Sequence variants of a minibinder against a DUF4157 domain-containing protein

The binder covers a mostly helical surface of the DUF4157 domain-containing protein, rich in leucine, valine and isoleucine, together with an adjoining loop and a few polar and charged side chains. It is a helical minibinder of 77 residues.

Target sequence: MVAAAKPDRFDALEAYVSELQEALGITIWKVTVIREASDVEAWADINPHEQAESAELRVSYDFWKQTPEHQREILAHEMLHIVTARLDQTVESLEEAFGKVAWAVYEPQYVNATERVVDHIAKVLAPNLPLPAFPKA

Starting binder sequence: MSDEETLRLFERHLPPEEAYRMLQRMANDPFGRAVLRVLSNVDPEFRPMAAMILMVLFMQWLEGKEREEDRRTGRGR

Every structure and every effect on binding described here is computed from a model of the interface, and none is measured. Each variant is built on and compared with the reference, the best design up to that point, which is initially the starting binder. All mutations are in the binder.

M52I+V56M+L57D+G64D alters the binder's fourth helix, where Met52 rests on target Leu87, Val56 and Leu57 on target Val83, and Gly64 grazes target Ile28. The predicted interaction suffers greatly, and the variant cannot be placed reliably on the target. A charged Asp57 beside nonpolar Val83 is a plausible cause, although the four mutations are not separated.

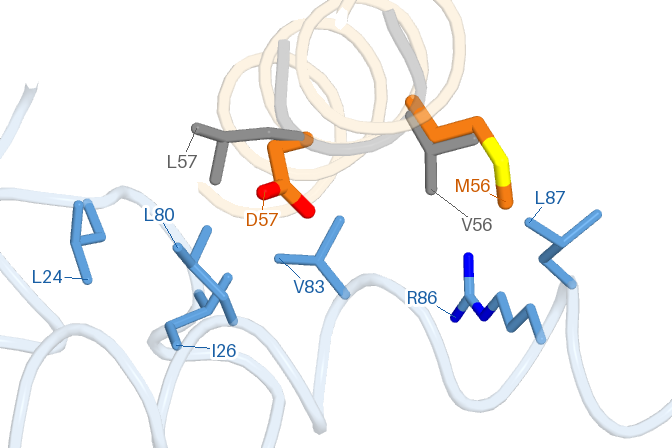
L57D and V56M are laid onto the reference pose near target Leu24, Val83 and Leu87, with old side chains in gray, new ones in orange and target residues in blue. These views use one predicted model apiece and draw its polar contacts as dashes; the text goes by what most predictions agree on, which may be fewer bonds.

L57M replaces the same binder leucine, which lies against target Val83. This variant should come out far ahead of the reference, and takes its place. Met57 keeps Val83 and also reaches target Leu24, while binder Gln60 gains contact with target Arg86. The longer, flexible side chain probably helps by bridging two hydrophobic parts of the surface.

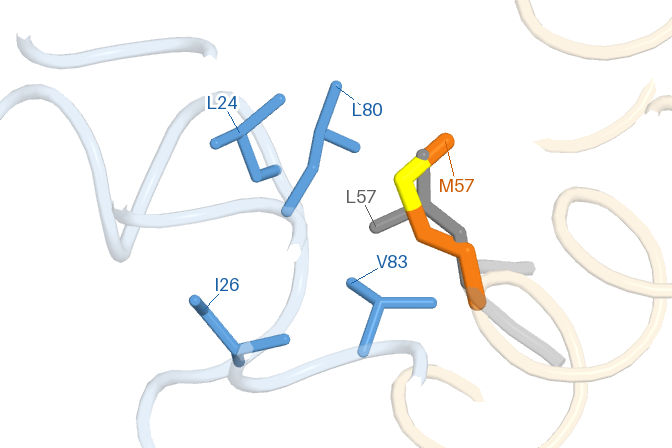
L57M is shown among target Leu24, Ile26, Leu80 and Val83.

In M49G+V56L+E63A+G76R, the residues replaced are Met49, which covers target Ala113, Thr114 and Val117; Val56, on target Val83; Glu63, which touches target Ile28 and forms a salt bridge with target Arg86; and Gly76, which has no lasting contact. Following these mutations, the binder is predicted to bind far less tightly. Gly49 only brushes Val117, Leu56 shifts to target Leu87, and neither Ala63 nor Arg76 holds a contact. The backbone hydrogen bond between binder Trp61 and target Gly25 also goes. Lost packing and the lost salt bridge may both contribute.

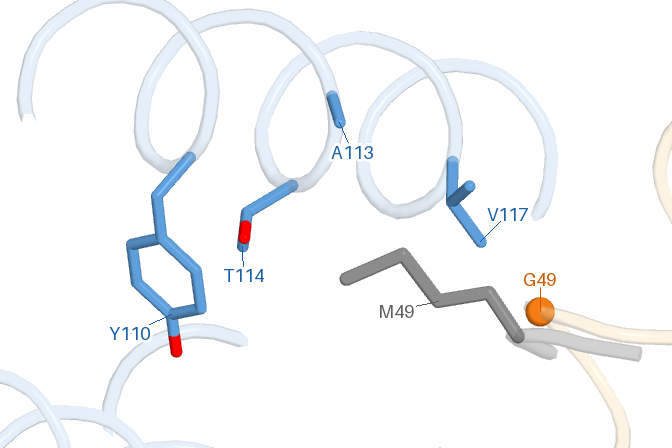
M49G is shown opposite target Tyr110, Ala113, Thr114 and Val117.

V42E changes a valine in a binder loop that sits against target His120. The modelled interaction suffers severely, and no dependable binding geometry emerges. With target Ile121 and Val124 nearby, the site probably cannot compensate a carboxylate for the water it must shed.

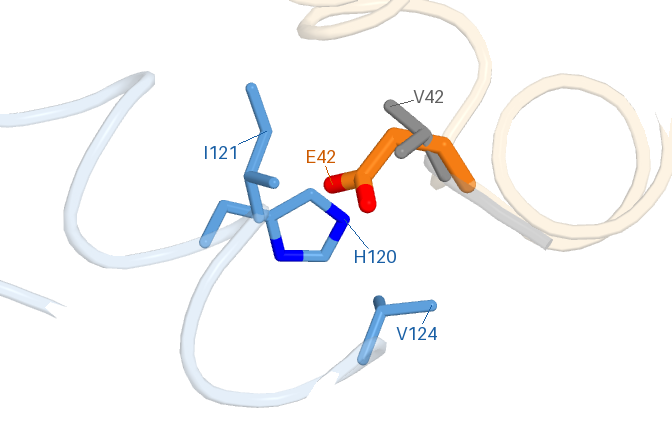
V42E is laid onto the reference pose beside target His120, Ile121 and Val124.

V56T puts a hydroxyl in place of one methyl group of the binder valine that touches target Val83. It should come out about level with the reference, which is retained. Thr56 still touches Val83, suggesting that this position tolerates some polarity.

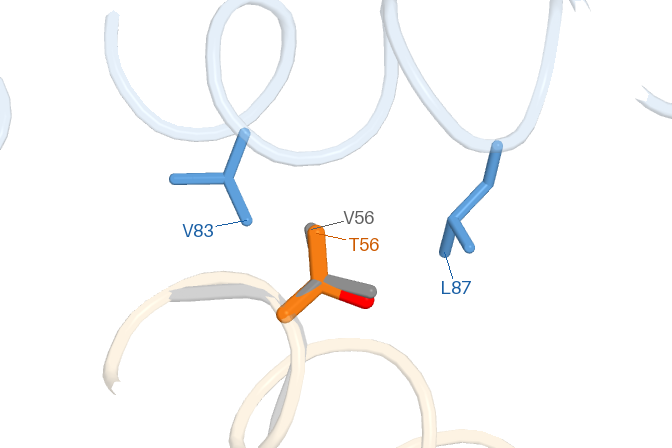
V56T is shown with target Val83 and Leu87.

M49S replaces the binder methionine lying across target Ala113, Thr114 and Val117. Following this mutation, binding is expected to be much weaker. Ser49 reaches only Val117, and binder Gln60 loses target Arg86. A short polar side chain apparently leaves too much of this helical patch uncovered, consistent with the variant containing Gly49.

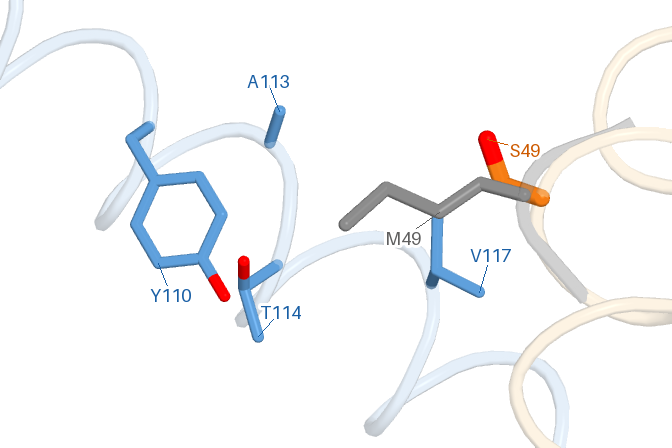
M49S is shown facing target Ala113, Thr114 and Val117.

I53V removes one carbon from a binder residue that contacts target Thr84, Val117 and Ile121. The predicted interaction is essentially unaffected, and Ile53 stays. Val53 gives up Val117 but keeps the other two, which seems sufficient.

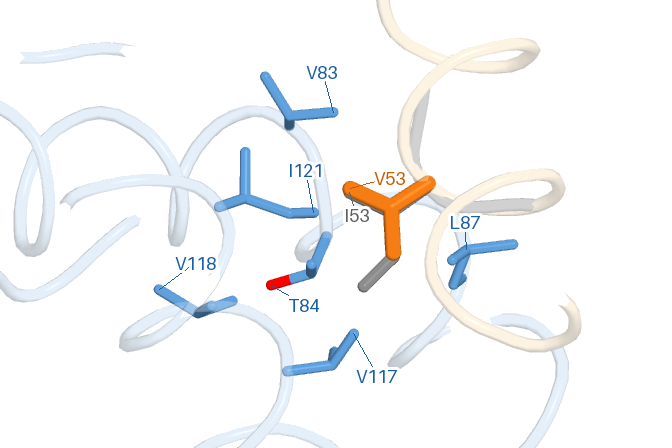
I53V is shown among target Thr84, Val117 and Ile121.

A50F places an aromatic ring where binder Ala50 meets target Ile121. The variant should fall far behind the reference, and its position on the target is uncertain. The likely explanation is that the helices approach too closely here to admit phenylalanine.

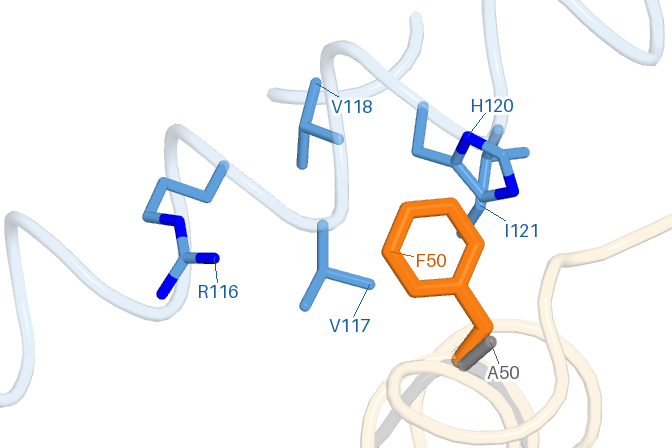
A50F is laid onto the reference pose near target Val117, His120 and Ile121.

N41R changes a residue of the binder's third helix that only skims target His120 and Val124. The binder is predicted to hold the target about as tightly as before, and the mutation is not kept. Arg41 lies against Val124, but the added contact appears to be worth little.

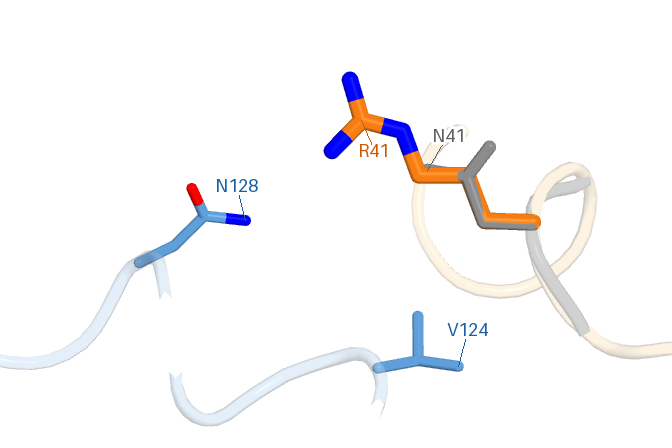
N41R is shown with target Val124 and Asn128.

V42T exchanges the binder valine on target His120 for a polar residue of similar shape. The computed interaction suffers greatly. Thr42 still meets His120, but binder Gln60 loses target Arg86 and binder Trp61 loses its backbone hydrogen bond to target Gly25. The local contact does not explain so large an effect, though the hydroxyl may be costly to bury.

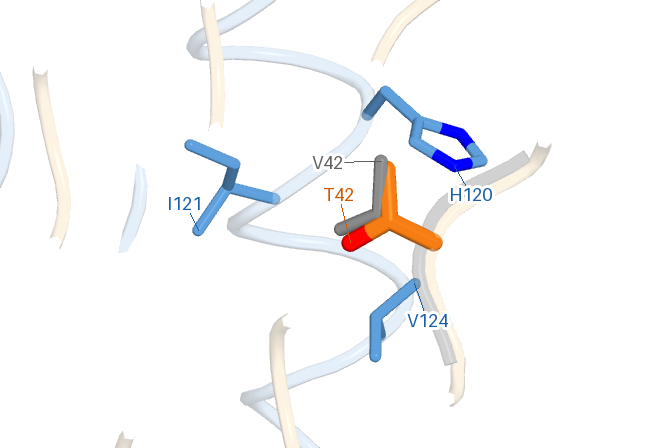
V42T is shown beside target His120, Ile121 and Val124.

W61Y replaces the binder tryptophan that rests on target Gly25 and shares a backbone hydrogen bond with it. This variant should come out ahead, and it becomes the reference. Tyr61 preserves both interactions, so the contacts do not account for the gain; the smaller ring may simply fit the target loop more easily.

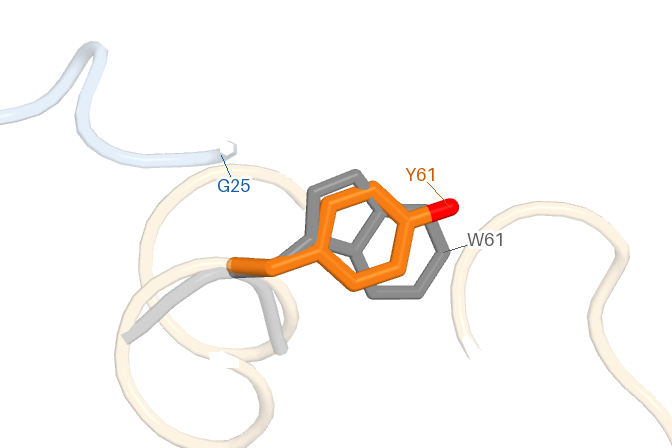
W61Y is shown next to target Gly25.

V42S+F46L+Q60D+R67E alters two regions of the binder. Val42 and Phe46 lie on target His120; Gln60 hydrogen-bonds to target Trp29 and the backbone of target Val83; and Arg67 touches target Ile28 and pairs with target Glu53. Following these mutations, predicted binding is far weaker, with no trustworthy arrangement of the complex. A polar residue at position 42 is again suspect, as are the shorter reach of Asp60 and repulsion between Glu67 and Glu53, but their shares are unknown.

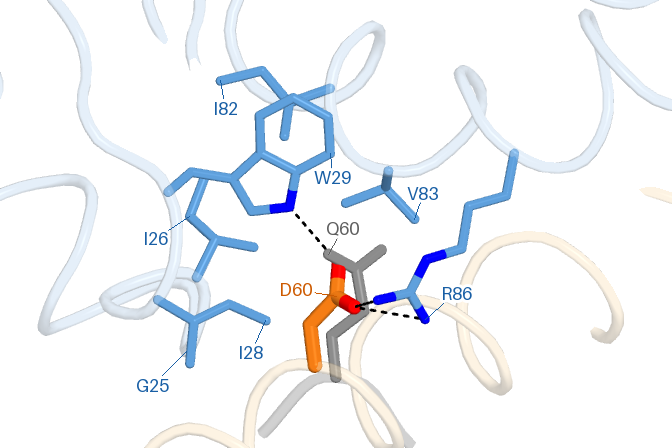
Q60D is shown with target Ile28, Trp29, Val83 and Arg86.

D43E lengthens a binder loop residue that touches target His120 and hydrogen-bonds to it through the backbone. The modelled interaction is about unchanged, and the reference stands. Glu43 makes the same contacts, as is reasonable when the hydrogen bond does not use the side chain.

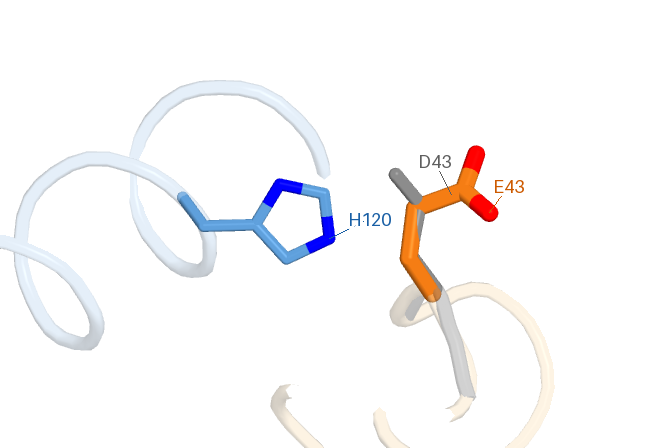
D43E is shown beside target His120.

A34F+D43E+F46M+V56Q combines that mutation with three others. In the reference, Ala34 has no stable target contact, Asp43 and Phe46 touch target His120, and Val56 touches target Val83. The variant should come out ahead of the reference, and all four mutations are carried forward. Phe34 reaches target Asn128, Met46 spans target Val117 and His120, Glu43 keeps its contacts, and Gln56 largely withdraws from Val83. Wider coverage from positions 34 and 46 may explain the gain, but neither mutation is tested alone.

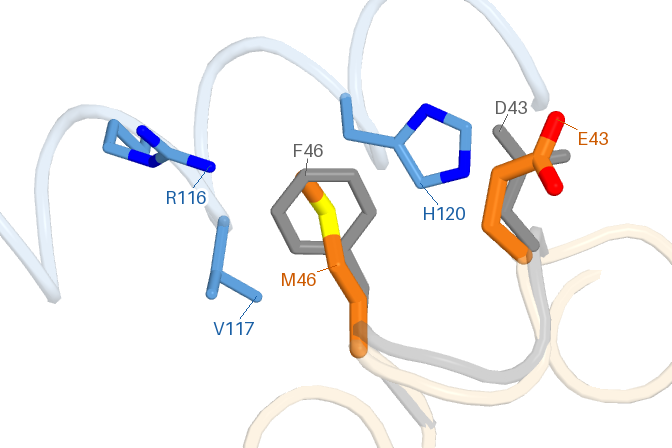
F46M and D43E are shown with target Arg116, Val117 and His120.

N41I puts a branched hydrophobic residue where binder Asn41 lightly touches target His120 and Val124. Following this mutation, binding is expected to be about as tight as in the reference, which is kept. Ile41 settles on Val124, as arginine does, again with no evident benefit.

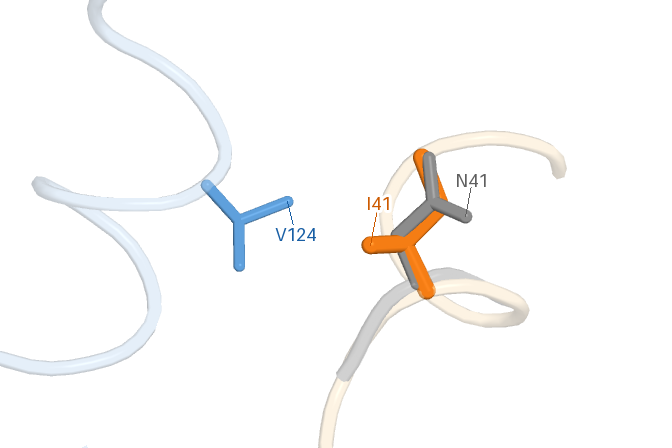
N41I is shown next to target Val124.

F34W+V38L+V42F+R67Q enlarges binder Phe34, Val38 and Val42, which contact target Asn128, Leu125 and His120 respectively, and neutralizes binder Arg67, the partner of target Ile28 and Glu53. The predicted interaction suffers heavily. Trp34 and Leu38 keep their partners and Phe42 adds target Ile121 and Val124, but Gln67 forms no salt bridge, binder Glu43 leaves His120, and binder Met49 loses target Ala113. The added bulk may displace the binder loop, so that new contacts come at the expense of existing ones; no single mutation can be assigned the loss.

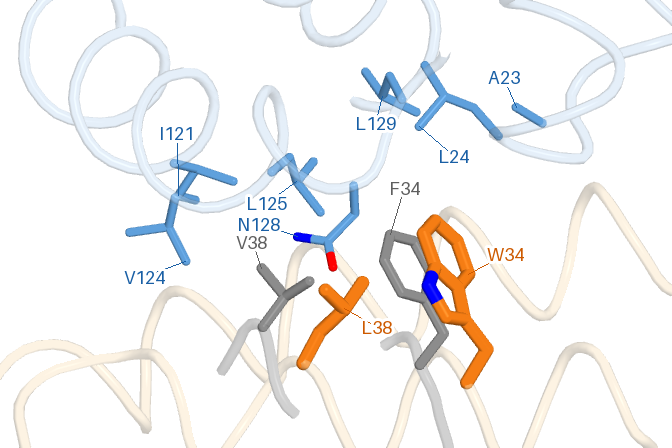
F34W and V38L are shown near target Leu24, Val124, Leu125 and Asn128.

I53V is now made in the current reference, where binder Ile53 still contacts target Thr84, Val117 and Ile121. It should come out roughly level, and is not adopted. Val53 again loses Val117, while binder Met46 picks up target Arg116. Either branched side chain seems adequate in both backgrounds.

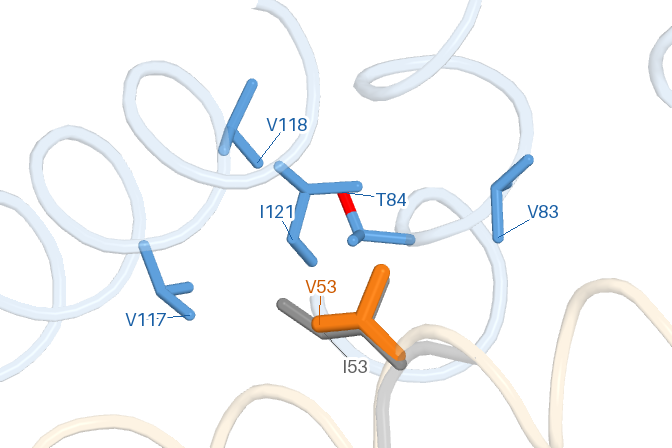
I53V is shown with target Val83, Thr84, Val117 and Ile121.

N41M introduces a flexible nonpolar side chain where binder Asn41 grazes target His120 and Val124. The binder is predicted to bind about as tightly as the reference, and Asn41 remains. Met41 is the third replacement to contact Val124 without a clear gain, which suggests that the position is peripheral.

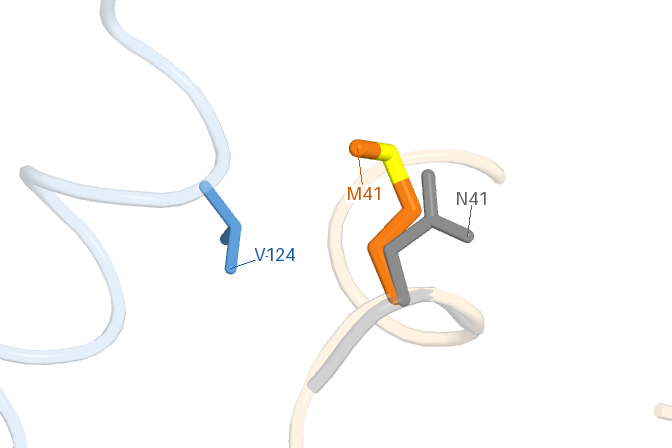
N41M is shown beside target Val124.

E43D+L54V+Y61F+E63L changes binder Glu43 on target His120, Leu54 on target Ile121, Tyr61 on target Gly25, and Glu63, which touches target Ile28 and pairs with target Arg86. The computed interaction suffers, and the reference is retained. Asp43 and Phe61 keep their contacts, but Val54 no longer reaches the target and Leu63 holds only Ile28. Binder Ile53 also loses target Val117, and binder Arg67 loses Ile28. Thinner packing and the missing salt bridge probably outweigh any relief from removing a negative charge near target Glu53.

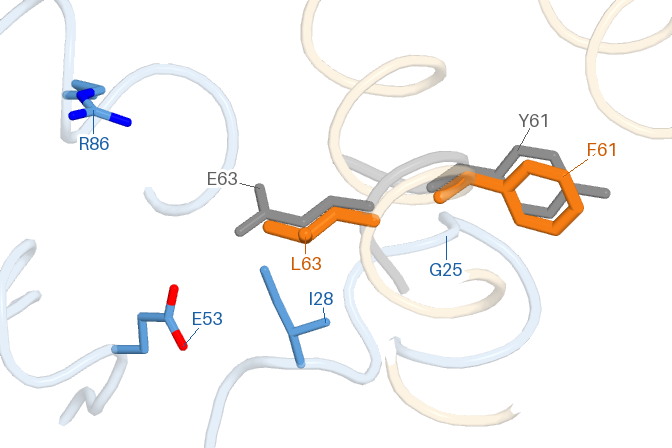
E63L and Y61F are shown with target Gly25, Ile28, Glu53 and Arg86.

The best design of the series is A34F+D43E+F46M+V56Q+L57M+W61Y. It is predicted to bind far better than the starting binder, and its interface is modelled with confidence.

Final binder sequence: MSDEETLRLFERHLPPEEAYRMLQRMANDPFGRFVLRVLSNVEPEMRPMAAMILMQMFMQYLEGKEREEDRRTGRGR

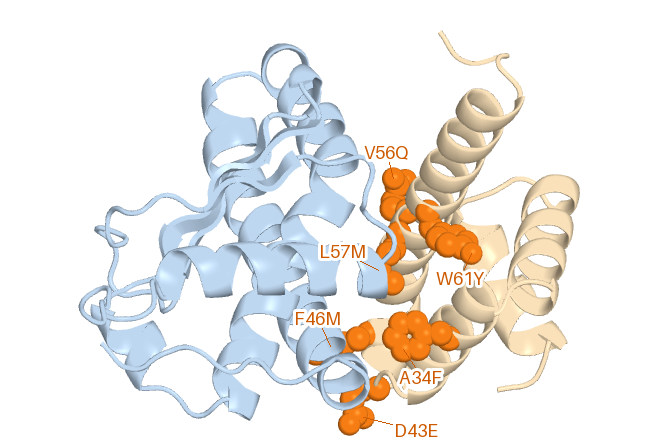
The whole final complex is shown with the target in pale blue, the binder in pale orange and the side chains that differ from the start as orange spheres.

For this target, the predictions favor a hydrophobic helical face with side chains sized to the surface. The clearest preferences are methionine at binder position 57, bridging target Leu24 and Val83; a long nonpolar residue at 49, covering target Ala113, Thr114 and Val117; a small residue at 50, against target Ile121; and valine at 42, on target His120. Position 53 accepts isoleucine or valine, and tyrosine is preferred to tryptophan at 61. Binder Phe34, Met46 and Leu54, the hydrogen bonds of Gln60, and the salt bridges from Glu63 and Arg67 to target Arg86 and Glu53 are supported only by combined mutations. Binder positions 41, 43 and 56 allow some variation. The predictions argue against polar residues at 42, a short side chain at 49 and a large ring at 50, and, less certainly, against charge at 57, bulk at 42 and removal of the salt bridges.